An aspartate, lying on a helix among several arginines, marks the site on bacterial chorismate mutase that this 83-residue minibinder was modelled to cover. All structures were computed, and every effect reported here rests on a prediction of interface quality rather than a measurement.

Target sequence: MDIDDWRIEIDRIDEQLVDLLNQRSRCAIEIGRVKRALGMPVYSPSREKEVIEHVTRFNGGPLDPDAVRRLFERIIDESRRIERVTVEREAEEGRAESSGRSDKGASARAKRKR

Starting binder sequence: SLEEKIIEILEEYFGDDAEEVKKETIEKYKKKGIDFSDDEVWFQIAYEMVPELAKGIDDDDLEFNVYKKLRALYAENLKEKAQ

Co-folded model of the target and the binder:
Amino acid sequence: MDIDDWRIEIDRIDEQLVDLLNQRSRCAIEIGRVKRALGMPVYSPSREKEVIEHVTRFNGGPLDPDAVRRLFERIIDESRRIERVTVEREAEEGRAESSGRSDKGASARAKRKR
Amino acid sequence: SLEEKIIEILEEYFGDDAEEVKKETIEKYKKKGIDFSDDEVWFQIAYEMVPELAKGIDDDDLEFNVYKKLRALYAENLKEKAQ
Repeated sequence: MDIDDWRIEIDRIDEQLVDLLNQRSRCAIEIGRVKRALGMPVYSPSREKEVIEHVTRFNGGPLDPDAVRRLFERIIDESRRIERVTVEREAEEGRAESSGRSDKGASARAKRKR
Repeated sequence: SLEEKIIEILEEYFGDDAEEVKKETIEKYKKKGIDFSDDEVWFQIAYEMVPELAKGIDDDDLEFNVYKKLRALYAENLKEKAQ
């Protein structure tokens, strides 16, 4: 295989990674909704530590354990951000309807193409 | 105390606003009946404060830098409790 063949394979793998990250993010959002409905704290540092330990143990290389830890710390932080943004956007849409604000949001939604 | 260590981290990044947001967040948790004797609760409070304190700051990496500091404190706290 030449360099271009390897780059095609990486592109295919990256598409799978993005799909899996979004699936993971949807799970995190749904878990957050359940915790909020039950009055539980959404953040669980002990659970986040367990996730990091699990993926580090699962890792067969060539990434070293510290690389896996750093990647998953960012994945967890980004998942926390998107859960918060989703909840805030839903709350803002409810206030905009009742307050009569004319932010239709159509251009922002139309620009999000993937 | 954990509370003091957490507020020191947050004040380093966000200044005096951290103390007021802490008080508001503590009151919210008290209304939920949360047990403050559990060290986990203080980290939950800290993690909830970060996005509130970061509002209006145009620096996407700021929150993640703060979470890195909080994770380090959490690991240190677990080691101290294991002794």

In the starting model, binder helix 3 lay along the target segment from Pro41 to Ser46, while helix 4 faced that aspartate, Asp77, and its charged neighbours. All mutations were in the binder, and each variant was compared with its parent, the best design up to that point.

Phe64His was predicted to bind more tightly. The phenylalanine in helix 4 had rested against target Arg74, Asp77 and Glu78, whereas the histidine lay against target Glu73 and Arg74 and hydrogen-bonded to Asp77. A ring able to donate a hydrogen bond probably suited this charged surface better. The variant became the parent.

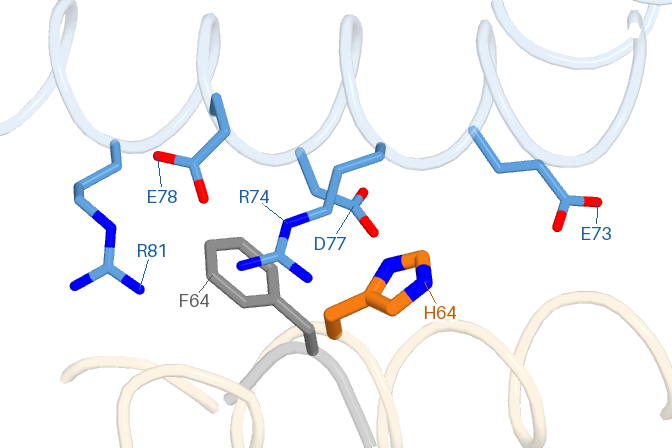
Phe64His beside target Glu73, Arg74, Asp77, Glu78 and Arg81, with the old side chain gray, the new one orange and target residues blue. Each close-up shows one of several predicted models, with close polar atoms joined by dashes; only those that persist from model to model count as bonds in the text.

Glu40Tyr/Gln44Phe/Glu48Ile was a far poorer predicted binder and was discarded. In the parent's helix 3, Glu40 had hydrogen-bonded to target Ser46, Gln44 had bonded to the backbone of target Tyr43, and Glu48 had touched that tyrosine. Losing the hydrogen bonds may have mattered, but the variant could not be placed reliably, and no mutation could be singled out.

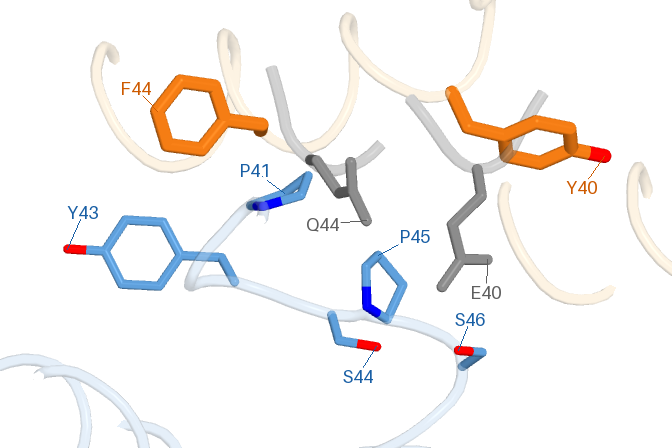
Glu40Tyr and Gln44Phe with target Pro41, Tyr43, Ser44, Pro45 and Ser46.

Glu63Trp was expected to hurt binding. This helix 4 glutamate had formed a salt bridge with target Arg84, while the tryptophan only leaned on target Arg81. An acid appeared to suit the arginine cluster better than a large neutral ring, and Glu63 stayed.

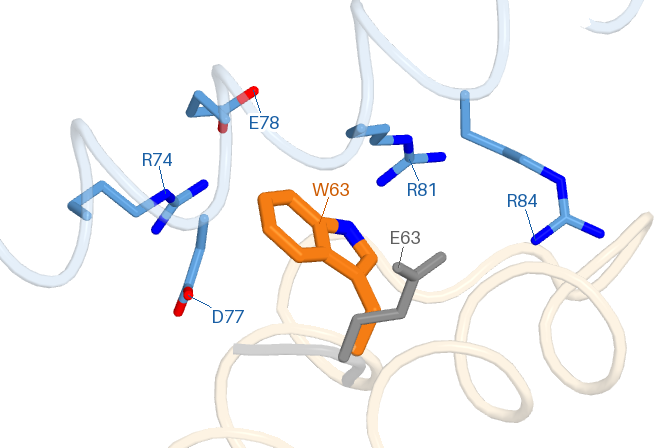
Glu63Trp with target Arg74, Asp77, Glu78, Arg81 and Arg84.

With Tyr67His, the modelled interface was essentially unchanged. The helix 4 tyrosine had contacted target Asp77 and Arg80; the histidine lost Arg80 but hydrogen-bonded to Asp77. Gains and losses here and along helix 3 may have cancelled, and the parent was kept.

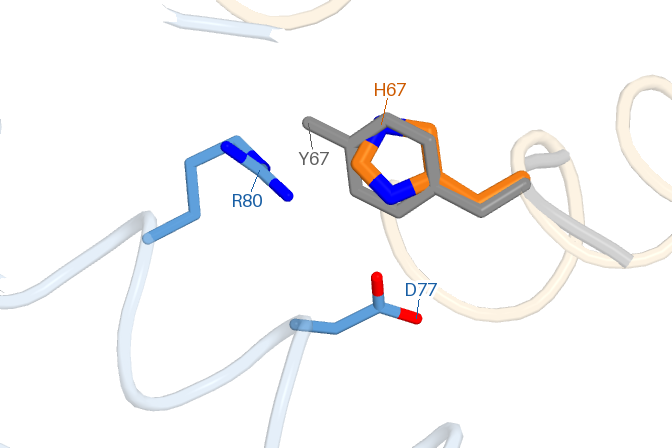
Tyr67His with target Asp77 and Arg80.

Gln44Arg was predicted to bind more weakly and was dropped. Arginine retained the glutamine's contact with target Pro41 and its bond to the backbone of target Tyr43, and also lay against that tyrosine. However, binder Glu40 lost a hydrogen bond to target Ser46, and binder Glu48 and Tyr67 lost their contacts with target Tyr43 and Arg80, respectively. The longer, charged side chain may have unsettled its surroundings.

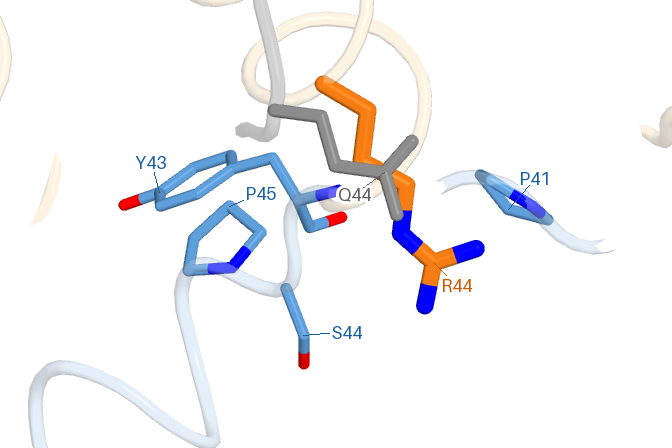
Gln44Arg with target Pro41, Tyr43, Ser44 and Pro45.

For Tyr47Val/Arg71Asn, the modelled interface deteriorated sharply, with no trustworthy placement of the binder. Tyr47 in helix 3 had touched target Tyr43, Glu48 and Arg80, and Arg71 in helix 4 had formed salt bridges with target Glu48 and Asp77. Asparagine lacks the reach and charge to replace those bridges, a plausible cause that could not be separated from the valine's effect. Neither was kept.

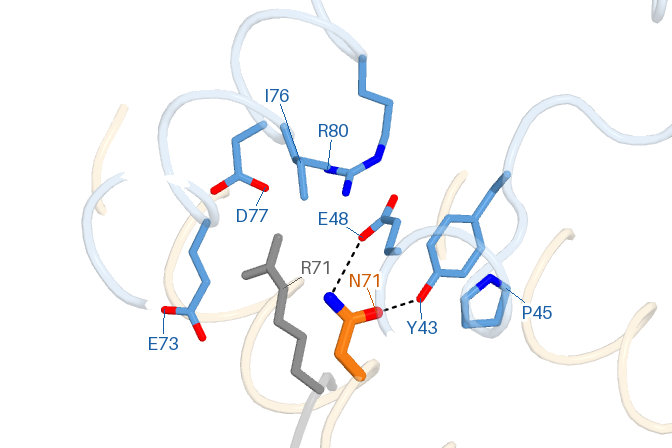
Arg71Asn with target Tyr43, Pro45, Glu48, Glu73, Ile76, Asp77 and Arg80.

Ile34Met/Lys68Ile was a better predicted binder and became the parent. Methionine in the loop before helix 3 rested on target Pro41 just as isoleucine had, and position 68 in helix 4 only grazed target Glu73 before and after. The contacts did not explain the gain.

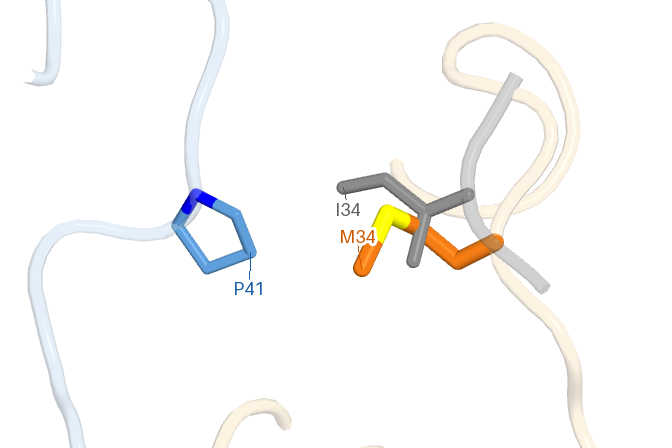
Ile34Met with target Pro41.

Glu40Gln/Glu48Trp/His64Met was expected to hurt binding severely and was set aside. It altered the binder's hydrogen-bond partner for target Ser46, put a bulky ring at the position facing target Tyr43, and removed the histidine that bonded to target Asp77. Any of these could have contributed, but the binding arrangement was too uncertain to interpret.

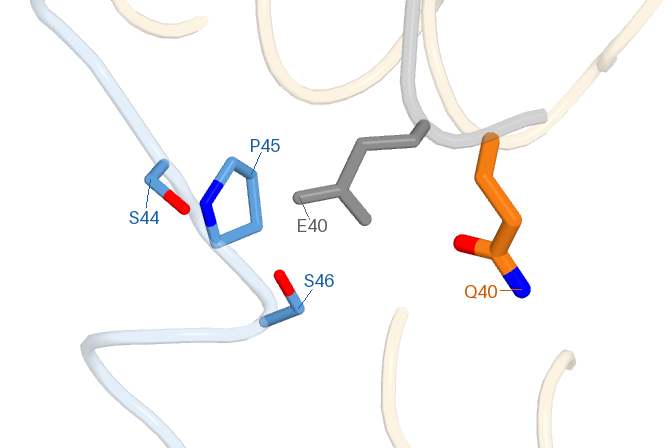
Glu40Gln, laid onto the parent's pose, with target Ser44, Pro45 and Ser46.

Tyr67Gln was a poorer predicted binder, so the parent stood. Glutamine still touched target Asp77 but lost Arg80, without the compensating hydrogen bond that histidine had made. Binder Glu40 also lost its bond to the backbone of target Ser46, and binder Tyr47 slipped away from target Pro45 and Glu48. Polarity alone seemed insufficient at position 67.

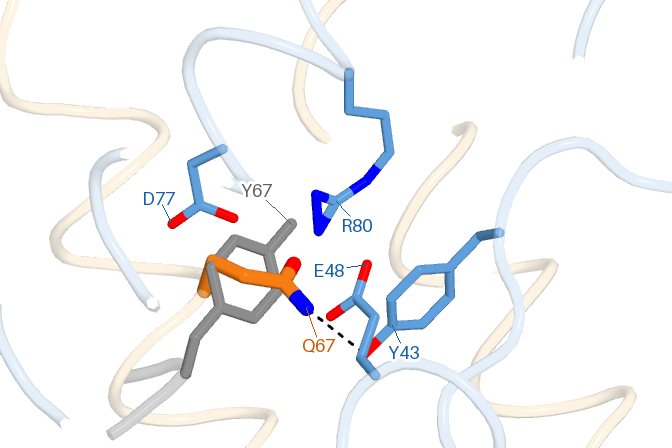
Tyr67Gln with target Tyr43, Glu48, Asp77 and Arg80.

With Lys32Met/Tyr67Asn/Ala75Glu, the modelled interface improved. Lys32 in helix 2 had only brushed target Gly39, whereas methionine settled against the nonpolar Met40 and Pro41 of the target. Asn67 gave up the tyrosine's contact with target Arg80 but hydrogen-bonded to Asp77. In helix 4, Glu75 formed a salt bridge with target Lys49, where alanine had made no lasting contact. Each change was chemically plausible, though none was tested alone, and all three were carried forward.

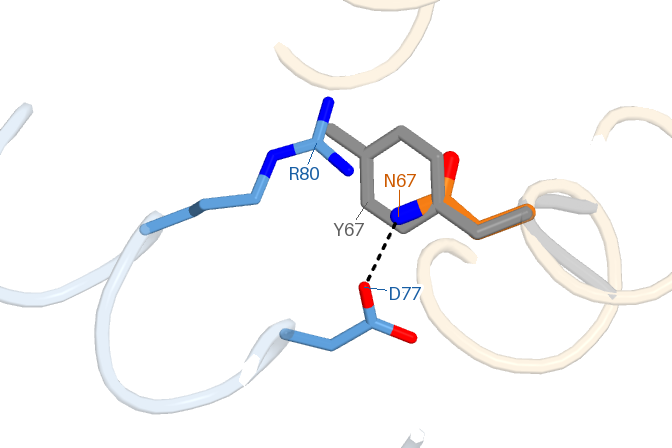
Tyr67Asn with target Asp77 and Arg80.

Tyr47Phe was predicted to bind about as tightly as the parent and was not adopted. Both rings lay against target Tyr43, Pro45 and Arg80, suggesting that the hydroxyl contributed little.

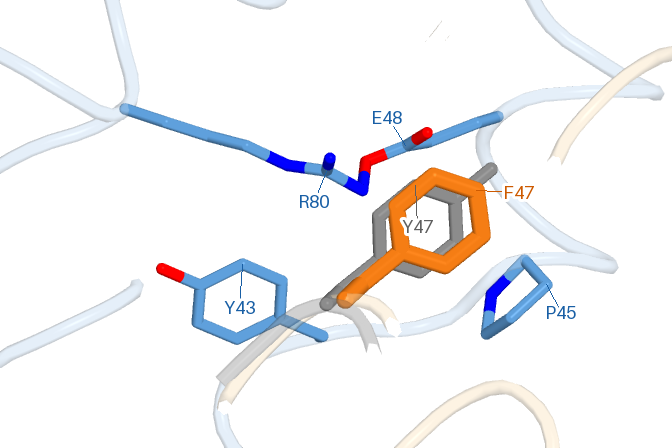
Tyr47Phe with target Tyr43, Pro45, Glu48 and Arg80.

Tyr29Phe/Asp61Arg was predicted to bind much more weakly and was discarded. Phenylalanine preserved the helix 2 contact with target Pro41. In helix 4, however, Asp61 had paired with target Arg74, and the arginine found no stable partner. Reversing a charge beside a basic patch was the likelier cause, although it was not isolated.

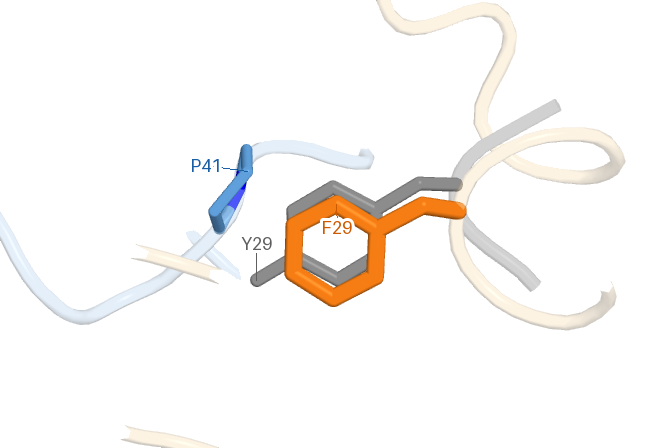
Tyr29Phe with target Pro41.

Asp60Glu/Arg71Gln was a much poorer predicted binder and was also left behind. Asp60, in the loop before helix 4, had scarcely reached target Arg74 and Arg81, and the longer glutamate approached the like-charged target Glu78. Gln71 hydrogen-bonded to target Tyr43 and the Pro45 backbone, but forfeited the arginine's salt bridges with target Glu48 and Asp77. Both added repulsion and lost charge pairing could have contributed.

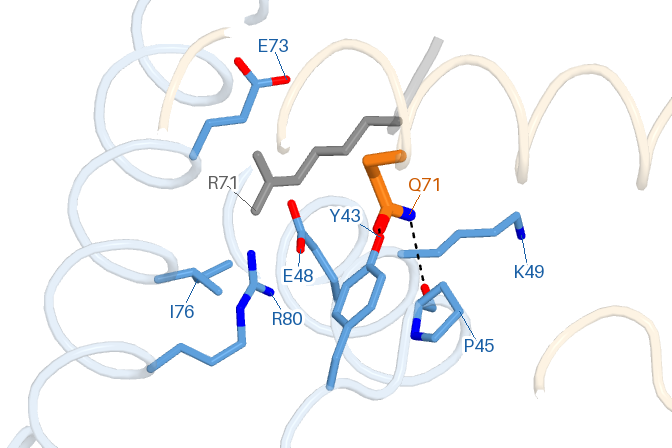
Arg71Gln with target Tyr43, Pro45, Glu48, Lys49, Glu73, Ile76 and Arg80.

For Phe43Tyr, the modelled interface deteriorated, and the phenylalanine stayed. Either ring in helix 3 rested on target Pro45, so the contacts offered no clear explanation. The added hydroxyl may have been poorly accommodated beside the nonpolar proline.

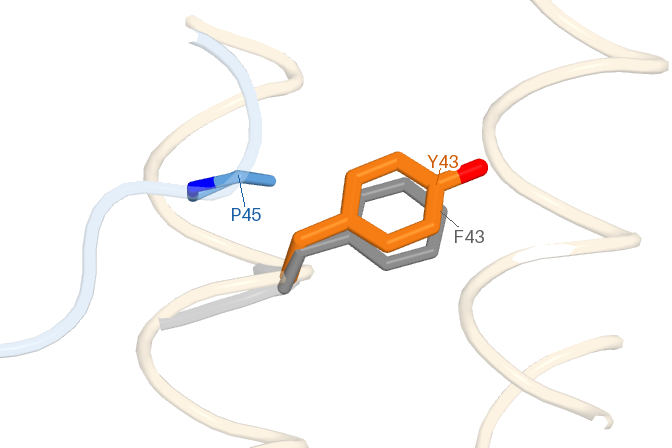
Binder Phe43Tyr with target Pro45.

Tyr47Ala was expected to help binding and was adopted. Alanine still touched target Tyr43 but no longer reached Pro45 or Arg80. Elsewhere, binder Arg71 gained a salt bridge with target Glu73 and binder Tyr74 regained contact with target Ser46, while the binder's Met32 lost target Met40 and its Glu75 lost the bridge to target Lys49. Removing the ring may have let helix 4 seat better. The result also suggested that loss of this ring had not itself caused the decline with Tyr47Val/Arg71Asn, though valine could have had its own cost.

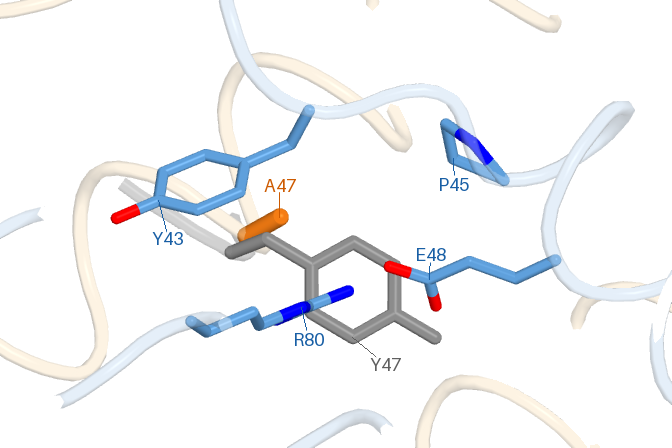
Tyr47Ala with target Tyr43, Pro45, Glu48 and Arg80.

Ile68Leu was neither a better nor a poorer predicted binder, and isoleucine was retained. Leucine made fuller contact with target Glu73, and binder Glu75 recovered its bridge to target Lys49, but binder Arg71 lost its hold on Glu73. These exchanges apparently balanced.

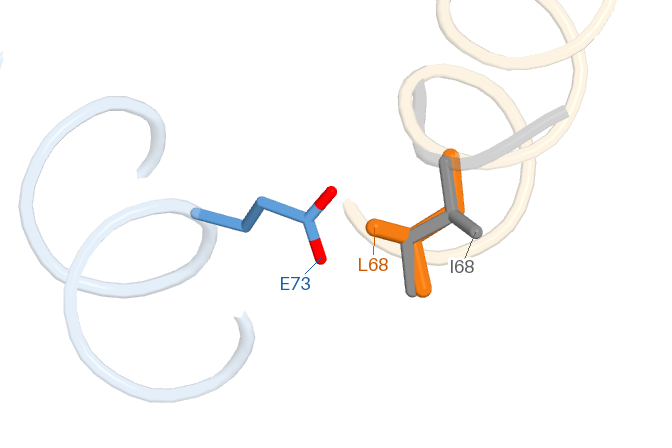
Ile68Leu with target Glu73.

The best design overall carried Lys32Met/Ile34Met/Tyr47Ala/Phe64His/Tyr67Asn/Lys68Ile/Ala75Glu. It was predicted to bind far more tightly than the starting design, and its interface was modelled with confidence.

Final binder sequence: SLEEKIIEILEEYFGDDAEEVKKETIEKYKKMGMDFSDDEVWFQIAAEMVPELAKGIDDDDLEHNVNIKLRALYEENLKEKAQ

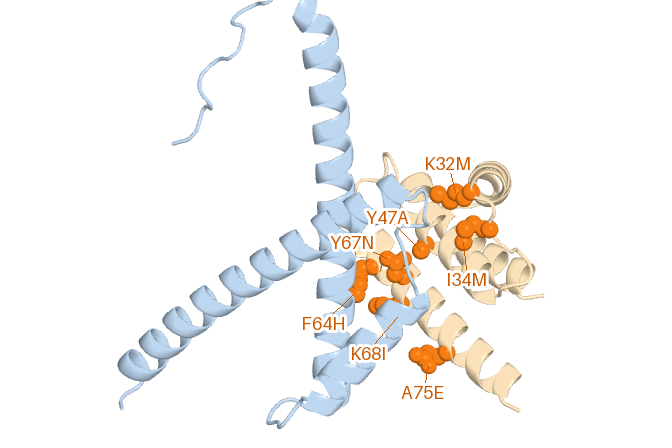
The final complex, with the target pale blue, the binder pale orange and side chains that differ from the start as orange spheres.

On the target's charged face, the predictions favored complementary polar side chains. Target Asp77 drew hydrogen bonds from binder His64 and Asn67 and a salt bridge from binder Arg71, which also paired with target Glu48 and Glu73. Acids at binder positions 61 and 63 matched target Arg74, Arg81 and Arg84. Along the target segment from Pro41 to Ser46, the favored design placed binder Tyr29 and Met34 against Pro41, binder Phe43 and Tyr74 against Pro45, and binder Gln44 and Glu40 within hydrogen-bonding reach of the Tyr43 backbone and Ser46. At binder position 47, small alanine was preferred to an aromatic ring.

The predictions argued against tyrosine at binder position 43, arginine at 44, tryptophan at 63 and glutamine at 67. They also disfavored replacing binder Glu40, Asp61 or Arg71, although that evidence came only from variants with several mutations.